The target is a lipoprotein, or possibly one domain of it.

Target sequence: MNNIYKISCIFLFSISCMSAFATEENIYRGLGKGAAQFPDFKTLQQKGLIPNKPTVSRADYNDVYQFKKPYQFLGQNFVLLFDEYMSEYAGCCVNEGWGAIFAKASDLKQIQQFAQRNQCKIEKMDLDSKYYYGYEVKKLAKNKEYYELSCRENDVE

Starting minibinder sequence: GLKLKLKLKDGSEYELEELPAPKSKSKNGAKPLERHELIAKGYHVVVDVFEQNGKVKFQVNIAALDPDKPAPKPEIVDTAEEALEIIKKFLDAQ

Folding the sequences together gives this model.
Amino acid sequence: MNNIYKISCIFLFSISCMSAFATEENIYRGLGKGAAQFPDFKTLQQKGLIPNKPTVSRADYNDVYQFKKPYQFLGQNFVLLFDEYMSEYAGCCVNEGWGAIFAKASDLKQIQQFAQRNQCKIEKMDLDSKYYYGYEVKKLAKNKEYYELSCRENDVE
Amino acid sequence: GLKLKLKLKDGSEYELEELPAPKSKSKNGAKPLERHELIAKGYHVVVDVFEQNGKVKFQVNIAALDPDKPAPKPEIVDTAEEALEIIKKFLDAQ
Repeated sequence: MNNIYKISCIFLFSISCMSAFATEENIYRGLGKGAAQFPDFKTLQQKGLIPNKPTVSRADYNDVYQFKKPYQFLGQNFVLLFDEYMSEYAGCCVNEGWGAIFAKASDLKQIQQFAQRNQCKIEKMDLDSKYYYGYEVKKLAKNKEYYELSCRENDVE
Repeated sequence: GLKLKLKLKDGSEYELEELPAPKSKSKNGAKPLERHELIAKGYHVVVDVFEQNGKVKFQVNIAALDPDKPAPKPEIVDTAEEALEIIKKFLDAQ
């Protein structure tokens, strides 16, 4: 009788831990496929988090998706998602992978650790530019700091 | 670098802005040399100058800033003049 209760308690505790871990895995599948991999754009579209069509298509080989409302991830408010890829012809000058723009909502430690773990880089966004991958920068809130998290193939040496 | 200038049939004149060459890894042996940009008539135009198999080539990419408009497929040509003609022909039709 006592051995059955011990097994059940361990199993239930493990299930609770897996629920928290599963939430983090869903975020990874939505934004990336492990270190520096593409987010699952189809799942994000199906959940209504980003539009079914890019907000801007093929600007500098990026499809740009605006989150329908700021998406909280690792303490930051994500607003744009980028999918950079070469279309079906042989060419040059593409840094394939994904990127995102977030508004700073907390200290950057957690997202910097994510970037290091996944071979991504984080850079402050230039808000004086008129366009960023064809997205109109003026549409971003003026009283916030914005950063790009970039997980593209040539971002880290 | 190259100075890429364009005159449309409506009389508009543009000079493409030279940007740093992209740091992307080459594909199929292509090495980036120059990048030129134009934003005009609701379109984002990029001309990438690259070297492949000992030849200099020009890659023209045109993206629509309006999400409801189609984007043409990129084209690769052998000269700056051909690249500018693609851009002119497209923008004149808009």

Every structure and effect on binding described here was computed by a prediction model, so each is a presumably reasonable guess and not a measurement.

## Mutant 1: positions 22, 24 and 74

Three binder loop residues changed: P to S at position 22, S to A at position 24 and P to V at position 74. P22 and S24 had rested on target C93, with S24 hydrogen bonding to the backbone of C93 and V94, while P74 lay against target Y61.

The mutant scored above the starting design and became the incumbent, the base for further edits. S22 stayed on C93, A24 lay along target C93 to N95, and V74 added packing and a backbone hydrogen bond with target E88. Replacing proline frees a backbone NH, which may have helped, though no single edit could be credited.

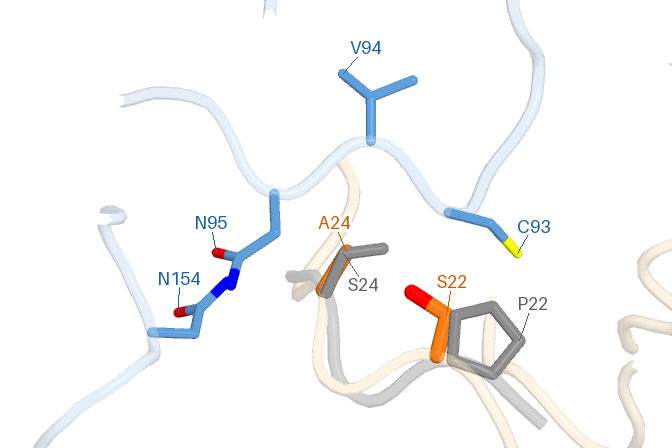
S to A at position 24 and P to S at position 22, with old side chains gray, new ones orange, and target C93, V94, N95 and N154 blue. Each close-up shows one of several predicted models, with close polar atoms joined by dashes; the description keeps to bonds found in a majority of the models.

## Mutant 2: positions 48, 50 and 61

The binder's strands received D to I at position 48, F to L at position 50 and N to V at position 61. D48 had touched target C93 near the like-charged D60, F50 covered target G91 and C92, and N61 grazed target R58, D60 and Y61.

Predicted affinity was far lower. I48 made only glancing contact, L50 held C92 alone, and V61 had no lasting partner. These aliphatic side chains apparently fitted poorly, even with a charge repulsion removed.

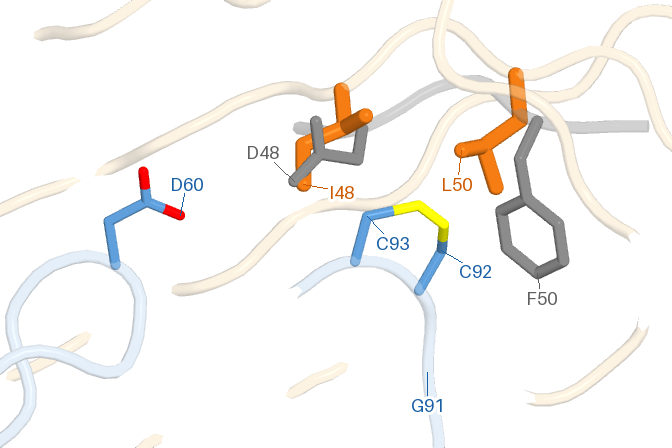
D to I at position 48 and F to L at position 50, beside target D60 and G91 to C93.

## Mutant 3: positions 39, 59 and 76

This mutant combined I to L at position 39, Q to L at position 59 and I to D at position 76, all on strands. I39 had met target Y131, and I76 target Y89. Q59 touched target A90 and hydrogen bonded to Y61 and the backbone of G91 and C92.

It scored far below the incumbent. L39 kept Y131, but L59 merely leaned on Y61 and D76 disengaged. Losing the glutamine's hydrogen bonds or the hydrophobic contact with Y89 could each have been costly.

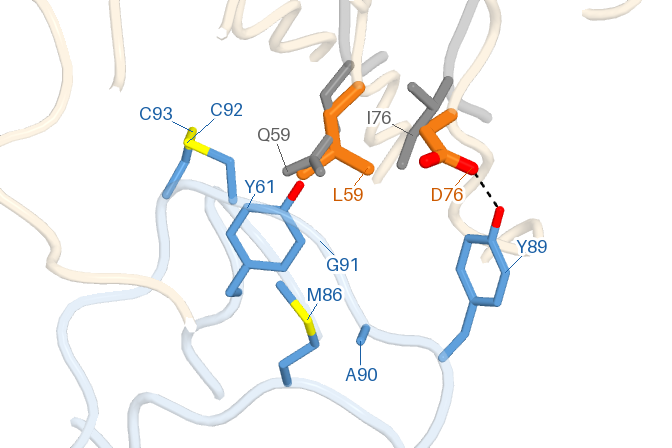
Q to L at position 59 and I to D at position 76, with target Y61 and Y89 to C93.

## Mutant 4: position 50

F to L at position 50 was then tried alone, removing the ring that covered target G91 and C92.

The result was a much lower predicted affinity. L50 reached only C92, and binder Q59 left target A90. Glycine exposes its backbone, which a flat ring probably covered better than a branched chain. This edit could thus explain much of mutant 2's loss.

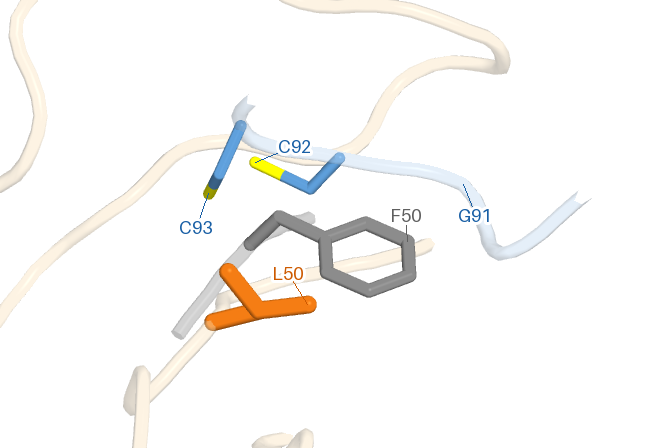
F to L at position 50, against target G91, C92 and C93.

## Mutant 5: positions 65 and 74

Two loop edits came together, L to T at position 65 and V to R at position 74. L65 had contacted target Y131 and G134, and V74 target Y61 and E88.

The pair scored below the incumbent. T65 retained only G134, while R74 stayed on Y61 and hydrogen bonded to the backbone of target E88 and A90. Those bonds perhaps failed to repay the lost packing against Y131.

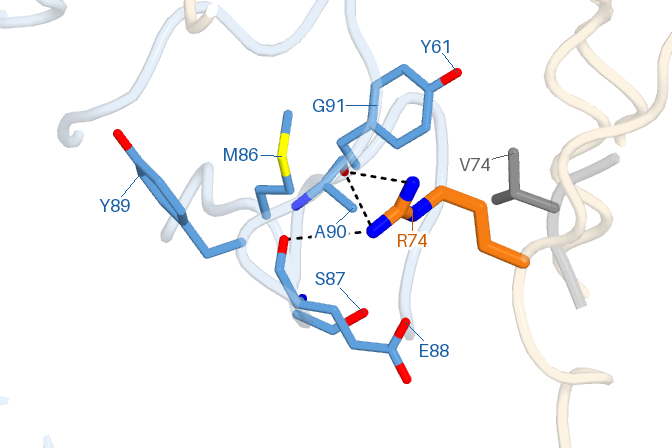
V to R at position 74, near target Y61, E88 and A90.

## Mutant 6: position 61

N to E at position 61 replaced a strand residue that lightly brushed target R58, D60 and Y61.

Predicted affinity came out far lower, and the binder could no longer be placed reliably. Repulsion from target D60 was a plausible cause, but there were no trustworthy contacts to check it against.

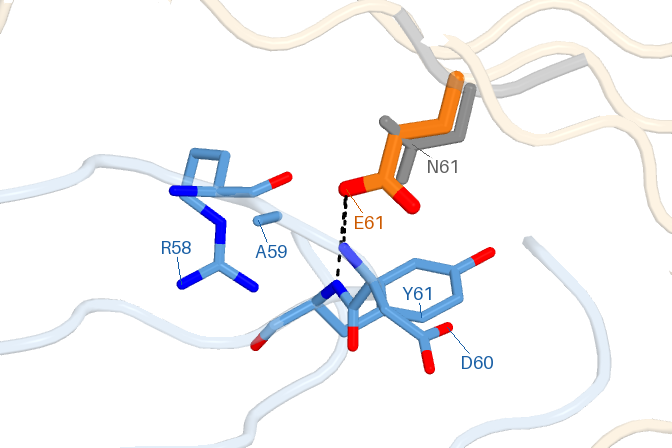
N to E at position 61, with target R58 to Y61.

## Mutant 7: position 35

The edit was R to Q at position 35, on a strand. The arginine had formed a salt bridge with target D60 and a hydrogen bond to the C93 backbone.

This mutant scored below the incumbent. Q35 scarcely reached D60, the binder shifted, and its S22 and A24 came off C93. A positive charge here seemed to help anchor the binder.

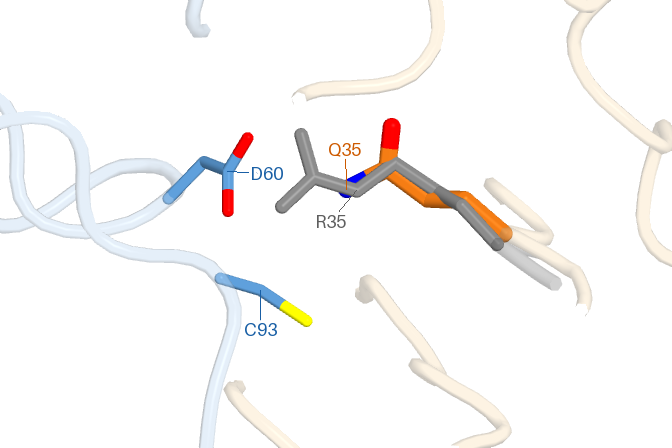
R to Q at position 35, with target D60 and C93.

## Mutant 8: positions 32, 44 and 74

P to L at position 32 and H to S at position 44, both on strands, accompanied the reversion V to P at position 74. P32 had sat on target C92 and C93, H44 on target A59, and V74 on target Y61 and E88.

Together they gave a far lower predicted affinity. L32 kept only C93, S44 hardly met A59, and P74 made no stable contact. Proline cannot donate a backbone hydrogen bond to E88, but packing thinned at every edited site, so the blame could not be assigned.

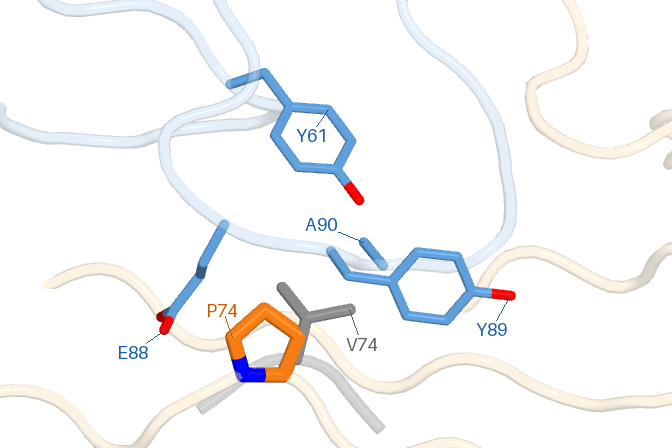
V to P at position 74, beside target Y61 and E88 to A90.

## Mutant 9: position 61

N to I at position 61 put a hydrophobic side chain where asparagine had skimmed target R58, D60 and Y61.

Predicted affinity was lower, although I61 packed against D60 and Y61. The contacts did not explain the loss; possibly the aspartate preferred a neutral polar neighbour.

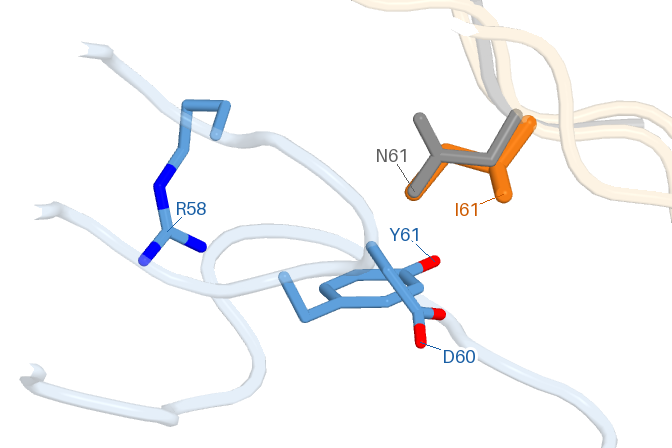
N to I at position 61, with target R58, D60 and Y61.

## Mutant 10: position 76

I to Y at position 76 enlarged the strand residue resting against target Y89.

The mutant scored far below the incumbent and yielded no dependable binding arrangement. Tyrosine may have been too bulky, though no contacts were available to confirm that.

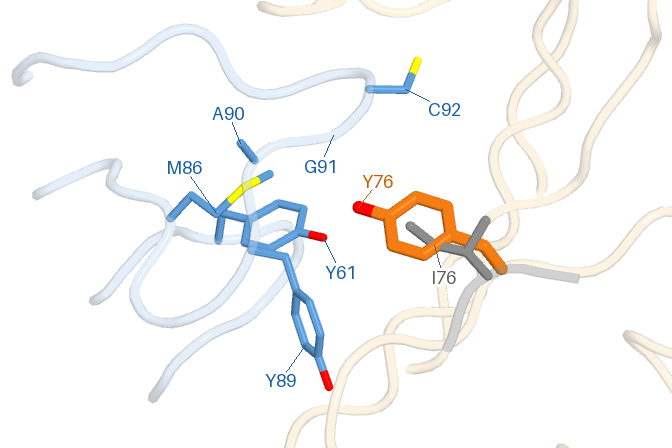
I to Y at position 76, near target Y61, M86 and Y89.

## Mutant 11: position 59

Q to F at position 59 exchanged for a ring the amide that bonded to target Y61 and the G91 and C92 backbone.

Predicted affinity was much lower, and the binder's placement became uncertain. Like leucine in mutant 3, phenylalanine could not supply those hydrogen bonds, which suggested that the site needed a polar partner.

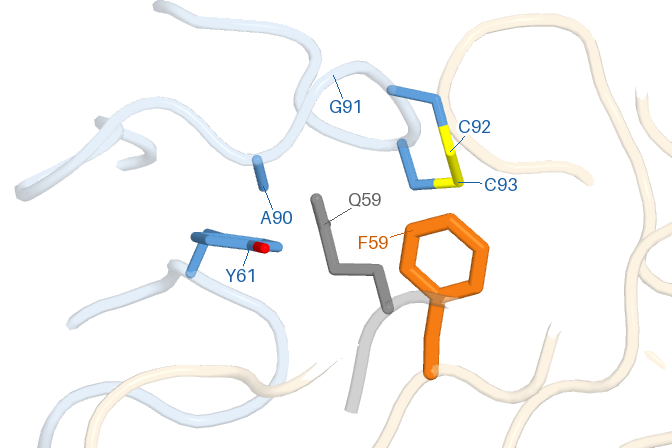
Q to F at position 59, with target Y61 and A90 to C93.

## Mutant 12: positions 22, 24 and 50

The edits were S to V at position 22, A to L at position 24 and F to T at position 50. S22 had touched target C93, A24 target C93 to N95, and F50 target G91 and C92.

This combination scored far below the incumbent. The binder moved, V22 and L24 lost steady contact, and T50 held only C92. Losing the ring might have sufficed, given mutant 4, and the bulkier loop may have added to the cost.

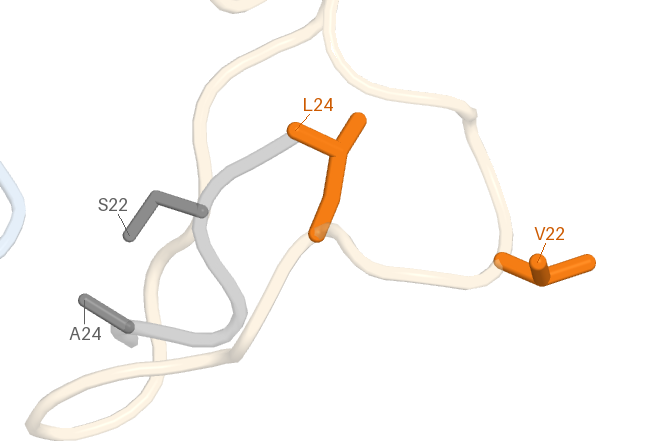
A to L at position 24 and S to V at position 22, with the old binder overlaid on the new pose and no target residue near enough to draw.

## Mutant 13: positions 23, 24 and 44

Here K to L at position 23 joined A to F at position 24 and H to L at position 44. Loop residue K23 had lain near the like-charged target K121, A24 along target C93 to N95, and H44 on target A59.

Lower predicted affinity followed. L44 kept A59, but the binder shifted and neither L23 nor F24 engaged the target. As in mutant 12, a large residue at 24 coincided with the loop lifting away, hinting at limited room.

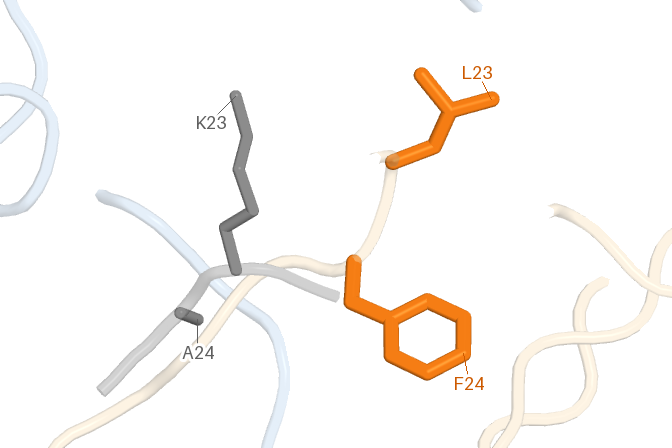
A to F at position 24 and K to L at position 23, with the old binder superposed on the new pose and no target residue within drawing range.

## Mutant 14: positions 32 and 35

One strand took both P to D at position 32 and R to K at position 35. P32 had contacted target C92 and C93, while R35 bridged to target D60 and bonded to the C93 backbone.

Predicted affinity was higher, and this mutant became the incumbent. D32 touched only C93, and K35 kept the salt bridge but gave up the backbone bond. Binder S22 now hydrogen bonded to the C93 backbone, so the slimmer lysine may have let that loop settle.

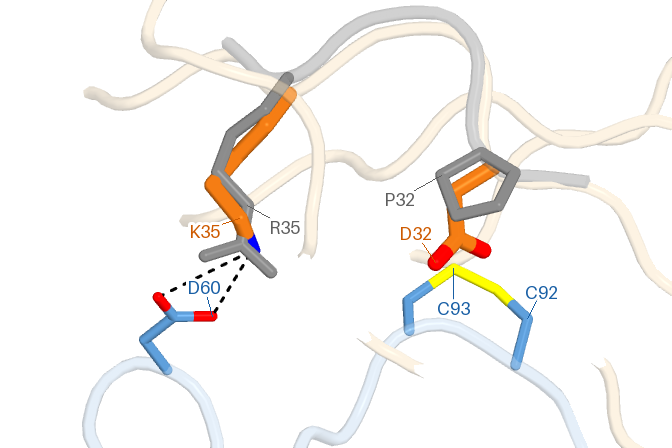
R to K at position 35 and P to D at position 32, with target D60, C92 and C93.

## Mutant 15: positions 23, 44 and 48

Next came K to H at position 23, H to V at position 44 and D to F at position 48. K23, still near target K121, had made a backbone hydrogen bond to target N154. H44 touched target A59 and D60, and D48 target C93.

The mutant scored far below the incumbent. H23 engaged target C93 to N95, V44 kept A59, and F48 met target Y61, C92 and C93. However, binder S22 and A24 lost C93, so the new contacts may have displaced better ones.

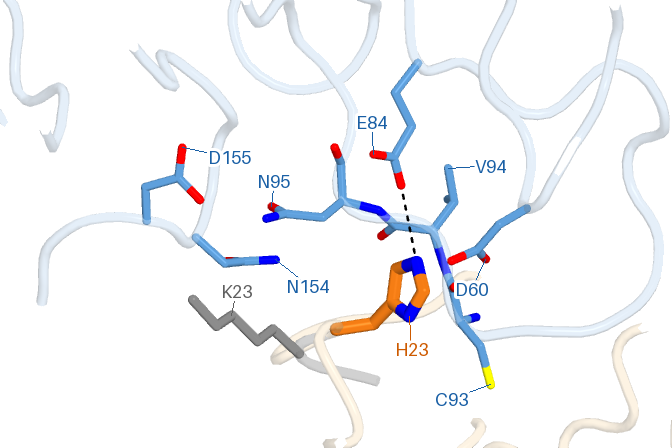
K to H at position 23, beside target C93 to N95 and N154.

## Mutant 16: position 32

D to P at position 32 restored the original residue where aspartate had touched only target C93.

It scored above the incumbent and replaced it. P32 spanned target C92 and C93, and binder A30 regained C92, suggesting that the compact nonpolar ring suited the cysteines. The design now differed from mutant 1 only by K35, which isolated lysine as a predicted gain over arginine.

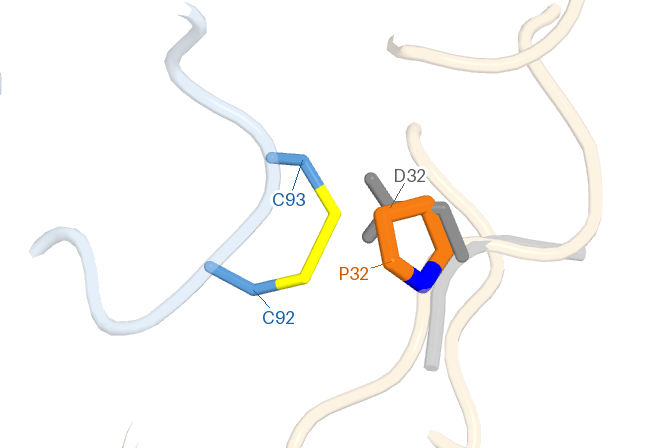
D to P at position 32, against target C92 and C93.

## Mutant 17: positions 24 and 65

The loops received A to T at position 24 and L to H at position 65. A24 had rested on target C93 and V94, and L65 on target Y131 and G134.

Predicted affinity was lower. T24 kept C93 and hydrogen bonded to the V94 backbone, and H65 retained leucine's partners, but binder Q59 and V74 left target A90. Either site may have disfavoured added polarity.

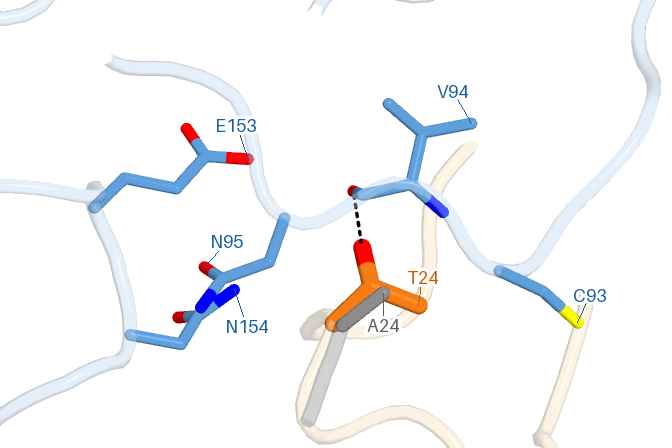
A to T at position 24, with target C93 to N95, E153 and N154.

## Mutant 18: position 63

A to Q at position 63 lengthened a strand residue that sat against target R58 and A59.

This mutant scored below the incumbent. Q63 touched only R58, and binder N61 lost its hydrogen bond to the R58 backbone. The longer side chain probably hindered close approach to the target strand.

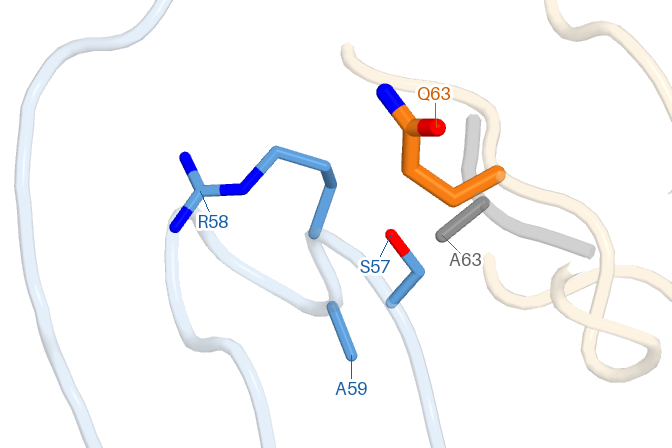
A to Q at position 63, beside target S57, R58 and A59.

## The resulting design

Mutant 16 was the best overall, with a predicted affinity far higher than the starting design's. It carried P to S at position 22, S to A at position 24, R to K at position 35 and P to V at position 74.

Final sequence: GLKLKLKLKDGSEYELEELPASKAKSKNGAKPLEKHELIAKGYHVVVDVFEQNGKVKFQVNIAALDPDKPAPKVEIVDTAEEALEIIKKFLDAQ

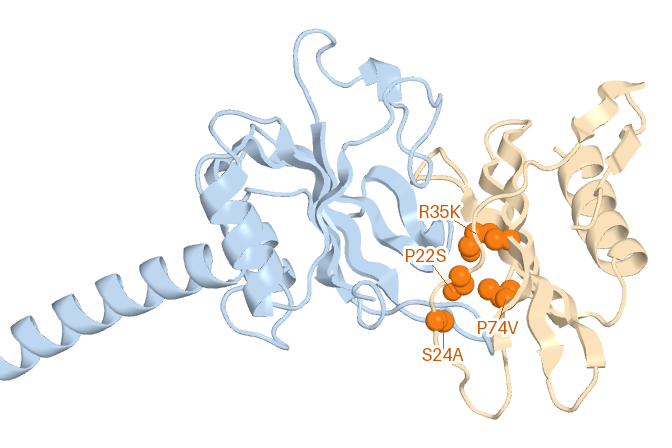
The final complex, with the target pale blue, the binder pale orange and side chains that differ from the start as orange spheres.

## What this target wants

The predictions favoured a binder that fitted closely around the target's G91 to N95 loop. That meant an aromatic ring at binder position 50, proline at 32 against the cysteines, and glutamine at 59 to hydrogen bond with the loop backbone and target Y61. Small residues at 22 and 24 and valine at 74 also appeared preferable, though these were only tested alongside other edits.

Around target R58 to Y61, the predictions favoured a positive charge at binder position 35 to pair with D60, with lysine ahead of arginine, along with asparagine at 61 and a small alanine at 63. Isoleucine at 76 and, less certainly, leucine at 65 suited the surfaces near target Y89 and Y131.

The predictions argued against an acid at binder position 61, a hydrophobic replacement at 59 or 61, loss of the ring at 50 or the charge at 35, and added bulk at 63, 76 and probably 24. Both mutants with a hydrophobic replacement for binder D48 also scored far below the incumbent, albeit with other edits, so its closeness to target D60 was not by itself a reason to remove it.